Changing a nanobody against the Holliday junction resolvase RuvX

The target is RuvX from Acidocella sp.: MGLHNLAEFAGLLQPGQRLLALDPGSKRIGVALSDVGRAVASPYRVLARAKMKQNATEIAAICAREGVGGLVVGLALEADQRLGPRAQAARDWAHGISAATGLPVLMVDESLTSFEAHEQMIEAGVSRARRAEVIDKVAAAAILRRAIALLSPR

The starting nanobody, numbered straight along its chain, is: QVQLVETGGGLVQTGGSLRLSCKASGRTSSIYFMGWFRQAPGKERDFVAKIFVGVGVTTYADSVKGRFTISRDNASNMVYLLMNNLKPEDTAVYYCAANLPPVVAPPDNYENLYWGQGTQVTVSS

In silico complex, binder last:
Amino acid sequence: MGLHNLAEFAGLLQPGQRLLALDPGSKRIGVALSDVGRAVASPYRVLARAKMKQNATEIAAICAREGVGGLVVGLALEADQRLGPRAQAARDWAHGISAATGLPVLMVDESLTSFEAHEQMIEAGVSRARRAEVIDKVAAAAILRRAIALLSPR
Amino acid sequence: QVQLVETGGGLVQTGGSLRLSCKASGRTSSIYFMGWFRQAPGKERDFVAKIFVGVGVTTYADSVKGRFTISRDNASNMVYLLMNNLKPEDTAVYYCAANLPPVVAPPDNYENLYWGQGTQVTVSS
């Protein structure tokens, strides 16, 4: 399936299929899941970052169980807005996950998602220790909300 | 479509100050951040500073930290770059830039950004 632009990605989704957002960090992968209507994004899980075979197996199992029709993967630009090693690694990783799941991928710029997630949790009174525990999946939900907004009819 | 217009460039002596301004017009409600880049003759365009719309978080290149300040006036869609203690190596064309909503895997650097036409800053010895 591979990586797709927005229009291509939208055309590959079938009614009732969910979206799964993945935010691969160095140690952890944040996971968020949409509803069947692709209108609401919810934090789902945090996975330990492992070798591609293990993580792809875990993600494929989630996709099969939850009826996922498309993947959304965060792309981190450098502070200077260049495509750097992190962006290339994210694209390579996304290709690997797409190959293993057979699902199309939309890459989304994650520039503000961790900041937005932290701001929301601070506003809600979540402790510093708790924020560190859940930030990855809350940030993945922010990435998914961006994708849902981009895919919504006008 | 977003249009960006820079003003405030000019000639200044080493140690001097300038304030650059950038006005955004068009579909400005979708801008995530605005920022400044610069390009010296024969060199690649380099990041200077950015400010995220709404939250106001700022980021600076190491070479300008402590000397330059980026700020934004929400009401006017204006972004400013206050440049203090200017050095000859700050001489460049300064470009305003805006980042709009996330796009799929941009094929090359800066292809997700809108650009102004640039304003010349020259710092004399």

Every structure and binding outcome here comes from computation, and nothing has been measured.

The first mutant makes two changes in CDR3, P101S and Y110R. P101 grazes target L150, while Y110 lies against target Q81 and R82 and hydrogen-bonds to R82. The predicted verdict is stabilizing for binding, so this becomes the parent sequence. S101 still only grazes L150, but R110 forms a salt bridge and a backbone hydrogen bond with target D80, despite the like charge of R82 nearby. Binder Y32 and P102 also gain hydrogen bonds to target R146 and D109, respectively. These polar contacts may outweigh a few lost elsewhere, though neither change can be credited separately.

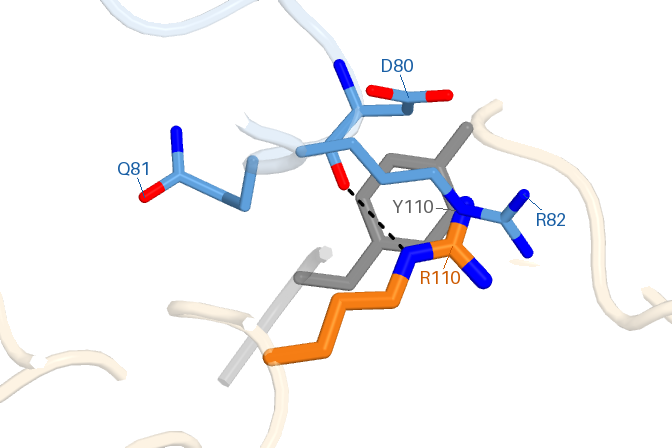
Y110R, with the old side chain in gray, the new one in orange, and target D80, Q81 and R82 in blue. Each close-up shows one of several predicted models, with close polar atoms joined by dashes; the text counts only contacts that most of the models share.

Next, P106N comes with R110Y. In CDR3, P106 rests on target R91, and R110 holds the salt bridge to D80. This mutant probably binds far worse and is dropped. It has no reliably predicted placement, so there are no new contacts to read. Losing a loop-stiffening proline along with the salt bridge might be responsible.

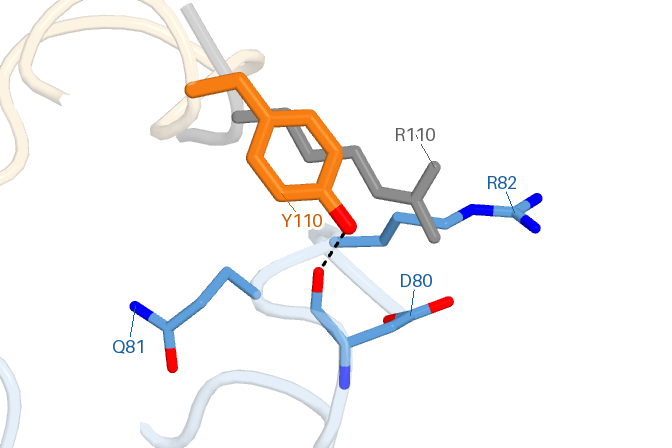
R110Y beside target D80, Q81 and R82.

P107V changes a CDR3 proline that only brushes target L83. It is predicted to outperform the parent sequence and is kept. V107 makes just faint contact with target L83 and R91, but neighboring P106 gains a backbone hydrogen bond to R91 and contact with target M107. Removing the second of two consecutive prolines probably lets the loop settle better.

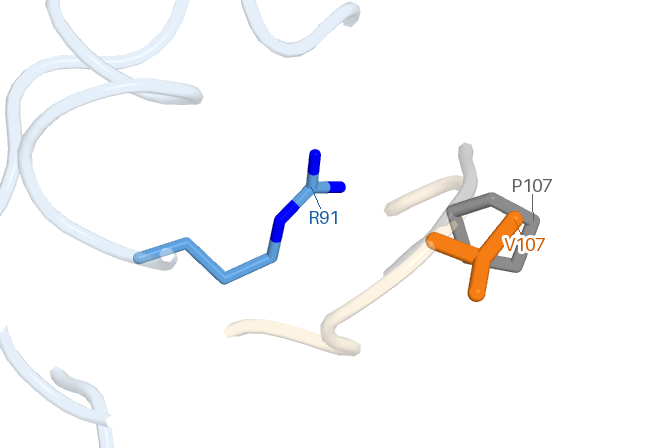
P107V near target R91.

F33L in CDR1 is paired with F52Y in CDR2. F33 leans on target Q81, and F52 on target S111 and L112. The prediction points to an affinity gain, and both changes carry forward. L33 still meets Q81, while Y52 keeps the ring's contacts and adds a hydrogen bond to S111. Binder N109 moves its hydrogen bond from the Q81 side chain to the backbone. The added hydroxyl, the smaller residue at 33, or both could be helping.

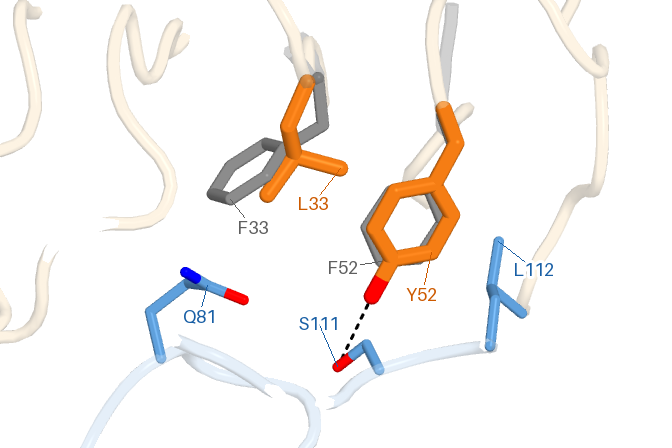
F52Y and F33L with target Q81, S111 and L112.

V53W changes a CDR2 residue that has no consistent contact with the target. The computed effect is stabilizing for binding, and W53 joins the parent sequence. The tryptophan makes no consistent contact either, so the contacts do not explain the gain.

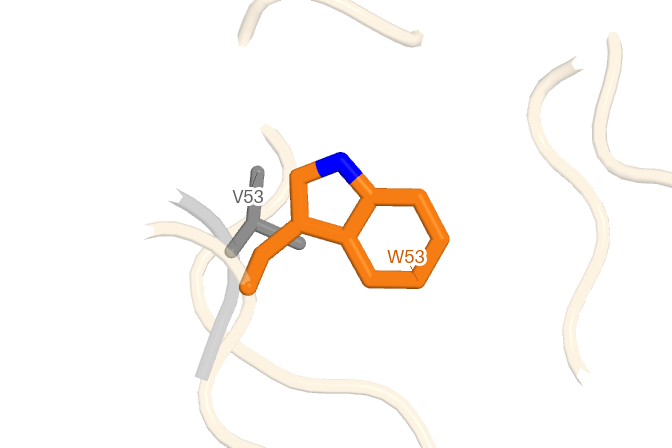
V53W, with no target residue close enough to draw.

T59L replaces a CDR2 threonine at the fringe of target A79. This mutant probably binds about as well as the parent sequence, which stays as it is. Leucine reaches A79 just as faintly, so its extra hydrophobic surface seems to go unused.

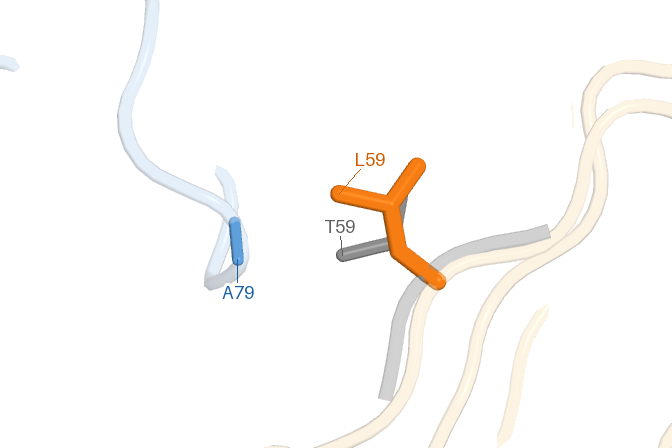
T59L next to target A79.

S101G is combined with R110Y. S101 skims target L150, and R110 contacts target D80 and R82, salt-bridging the former. The mutant is predicted to do worse than the parent sequence and is set aside. G101 still skims L150. Y110 keeps the hydrogen bond to the D80 backbone and lies against Q81 and R82, but cannot form a salt bridge. The ring may suit this charged loop poorly, or glycine may loosen CDR3.

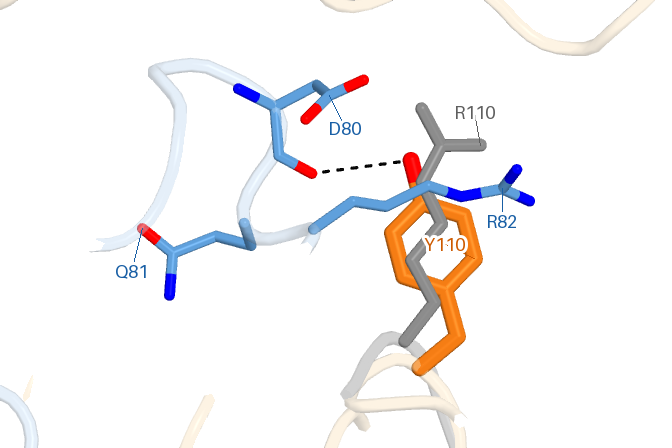
R110Y with target D80, Q81 and R82.

L33Y changes a leucine that now touches target Q81 only lightly. The prediction flags a large affinity loss, so leucine stays. Y33 presses against Q81 and hydrogen-bonds to it, but binder K50 loses its hold on target A79, including a backbone hydrogen bond, and binder N109 loses its bond to the Q81 backbone. The bulky ring probably displaces this target loop, gaining one interaction at the expense of better ones.

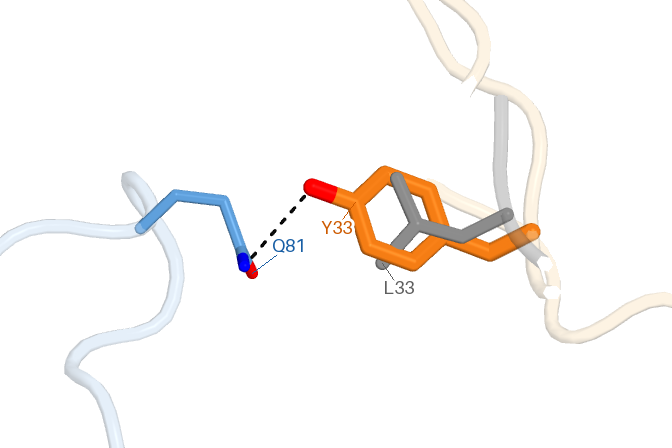
L33Y beside target Q81.

S101T comes with P106N. S101 has its faint contact with target L150, while P106 sits against target M107 and makes a backbone hydrogen bond to target R91. The pair is predicted to destabilize binding and is not kept. T101 behaves much like serine, and N106 preserves the R91 bond but loses M107. Proline's nonpolar ring and fixed backbone may be what is missed, although threonine could contribute to the loss.

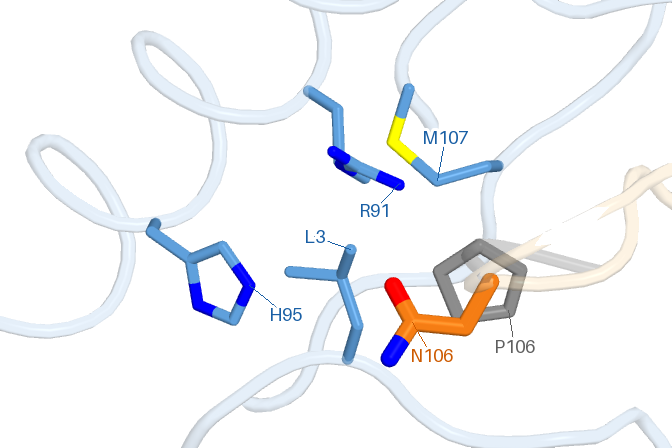
P106N among target L3, R91, H95 and M107.

Another mutant combines Y52F, V57P, V107E and N109A. In CDR2, Y52 hydrogen-bonds to target S111, and both it and V57 contact L112. In CDR3, V107 brushes target R91, while N109 touches L77 and bonds to the Q81 backbone. It probably binds far worse, and none of the changes is kept. F52 and P57 retain the nonpolar contacts, E107 gains a salt bridge to R91, and A109 meets L77 and L83. However, both hydrogen bonds disappear, as does binder P106's contact with M107, and the salt bridge apparently cannot compensate.

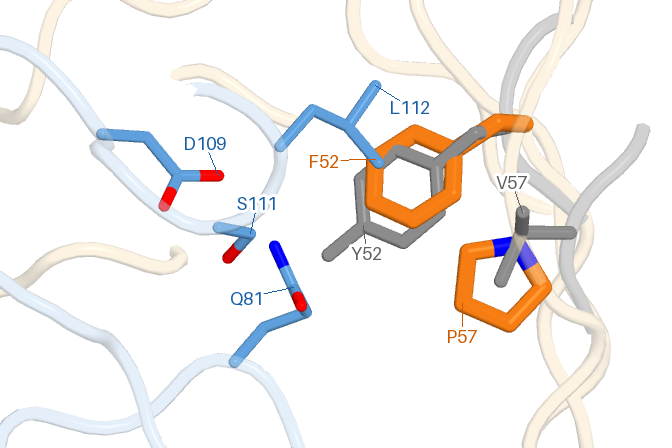
Y52F and V57P with target Q81, D109, S111 and L112.

T59P, N99K, P106Y and R110F arrive together. T59 and the CDR3 residue N99 lightly touch target A79 and Q81, respectively, P106 engages R91 and M107, and R110 pairs with D80. Predicted performance falls far below the parent sequence, which is retained. P59 loses contact, and K99 only grazes target L77, Q81 and D109. Y106 keeps R91 but trades M107 for L3, while F110 touches only R82. Losing the D80 bonds could matter, as could proline's distortion of the strand at 59, but four changes leave the cause open.

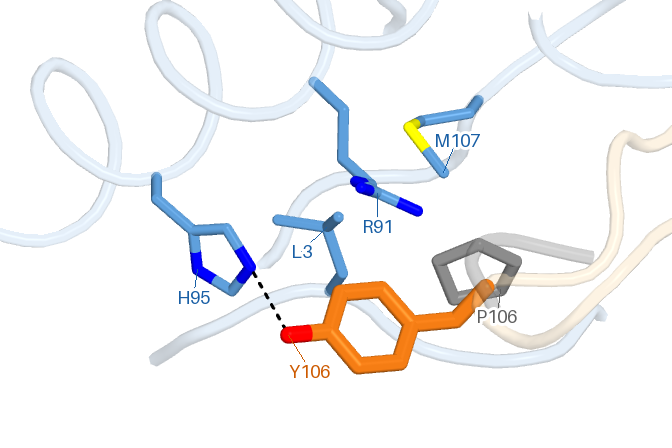
P106Y with target L3, R91, H95 and M107.

P102D changes a CDR3 proline that nestles against target R146 and L150, both helical, and makes a backbone-to-backbone hydrogen bond with target D109. A large affinity loss is predicted, so proline stays. D102 keeps the backbone bond and forms a salt bridge to R146, yet gives up the snug fit against that helix. The site probably needs a rigid, nonpolar ring more than a charge, especially with acidic D109 so close.

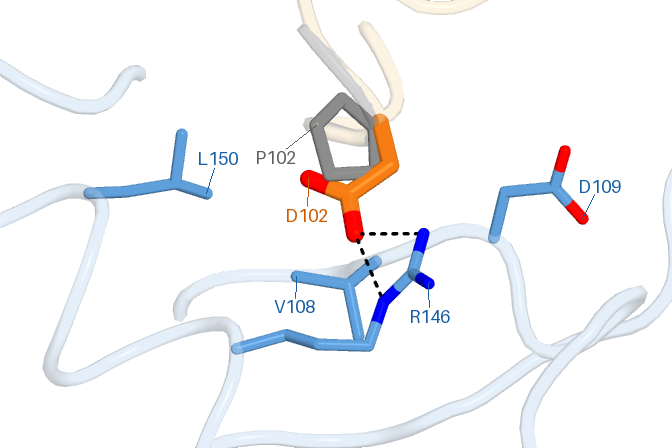
P102D amid target V108, D109, R146 and L150.

Y32I is paired with S101T. In CDR1, Y32 lies against target D109 and hydrogen-bonds to both it and R146, while S101 skims L150. The computed result is strongly destabilizing for binding, and the mutant is discarded. I32 makes no lasting contact, whereas T101 touches L150 much as before. Losing tyrosine's reach and hydroxyl is the likelier cause, though threonine is not cleared.

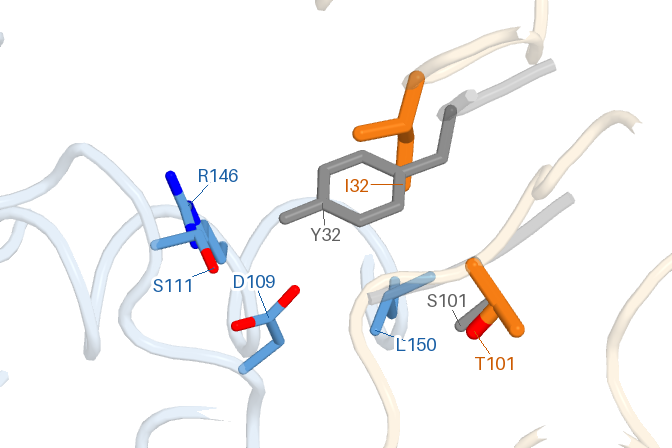
Y32I and S101T with target D109, S111, R146 and L150.

The next mutant carries L33F, T59Y, V103A and P106E. L33 and T59 graze target Q81 and A79, respectively. In CDR3, V103 sits against target L106 and L150, and P106 against R91 and M107. Binding is expected to be far weaker, so the parent sequence stands. F33 presses on Q81, and Y59 just reaches target L112. A103 only grazes M107 and L150, while E106 keeps the R91 backbone bond but exchanges M107 for L3. Binder N109 loses its bond to the Q81 backbone, as it does with L33Y. Crowding at 33 and thinner hydrophobic contact in CDR3 are both plausible causes.

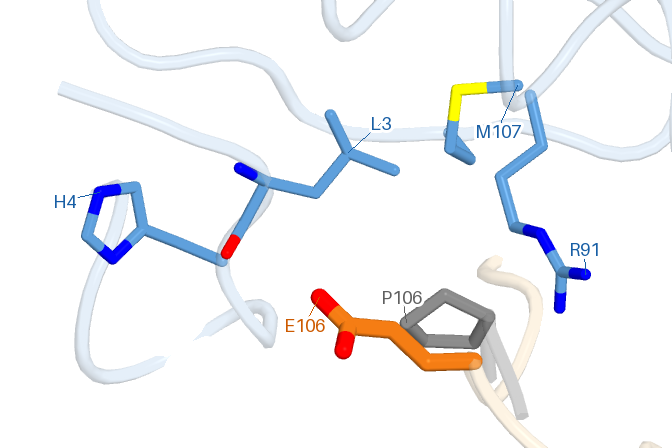
P106E with target L3, H4, R91 and M107.

T59L returns alongside N99Q, V107A and R110S. T59, N99 and V107 make marginal contact with target A79, Q81 and R91, respectively, and R110 salt-bridges D80 while sitting near R82. This mutant is predicted to beat the parent sequence and replaces it. L59 now rests against A79, the longer Q99 hydrogen-bonds to Q81, and A107 still brushes R91. S110 merely grazes Q81, shedding both the salt bridge and the likely repulsion from R82. A better fit around A79 and Q81 may explain the gain, though no single change can claim it. The salt bridge is evidently dispensable in this combination.

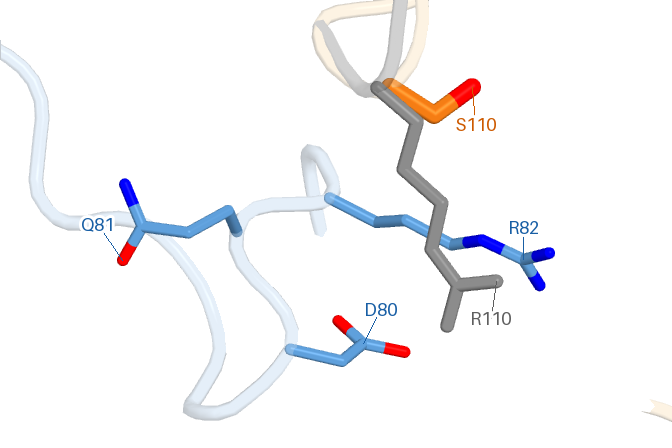
R110S near target D80, Q81 and R82.

Y32F, L33A, P106A and N109S are then made together. Y32 bonds to target D109 and R146, L33 lies against Q81, P106 contacts L3, R91 and M107, and N109 bonds to the Q81 backbone. The prediction signals a large affinity loss, and the mutant is rejected. Its position on the target is too uncertain to assign contacts. Trimming four contacting side chains at once probably removes too much support.

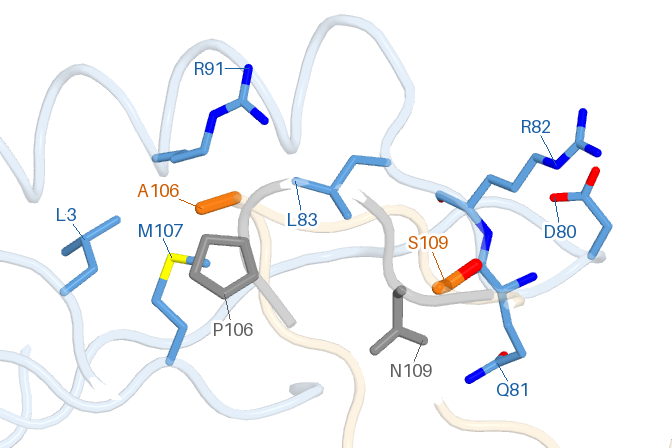
P106A and N109S, with the mutant laid onto the parent's pose, among target L3, D80, Q81, R82, L83, R91 and M107.

The best design overall carries F33L, F52Y, V53W, T59L, N99Q, P101S, P107A and Y110S relative to the start. It has a confidently modelled interface and is predicted to bind far better than the starting nanobody: QVQLVETGGGLVQTGGSLRLSCKASGRTSSIYLMGWFRQAPGKERDFVAKIYWGVGVTLYADSVKGRFTISRDNASNMVYLLMNNLKPEDTAVYYCAAQLSPVVAPADNSENLYWGQGTQVTVSS

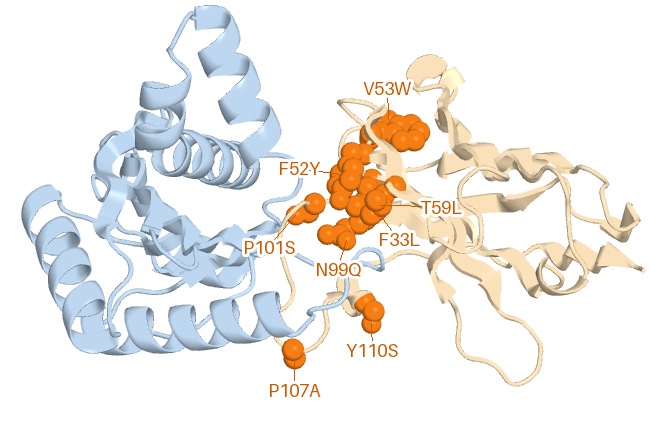
The whole final complex, with the target in pale blue, the binder in pale orange, and side chains that differ from the start as orange spheres.

For this target, the predictions favor a largely nonpolar CDR3 stretch running along the strand from L106 to D109. Binder P102 and V104 make backbone hydrogen bonds to target D109 and M107, V103 covers target L106 and L150, and P106 meets L3, R91 and M107. The case for proline at 102 is direct. At 106, every replacement fares worse, though always alongside other changes. Tyrosine appears to suit both 32, reaching target D109 and R146, and 52, reaching S111 and L112. Tryptophan is favored at 53 for unclear reasons.

Around the target's A79 to Q81 loop, the predictions favor a medium-sized hydrophobic residue at 33 and hydrogen bonds from binder K50, Q99 and N109, with F37, F47 and L59 supplying nonpolar contact. Valine or alanine works at 107, and arginine or serine at 110. The things to avoid appear to be aromatic rings at 33 and 110, and trading a close nonpolar fit or established hydrogen bonds for a salt bridge to target R146 or R91.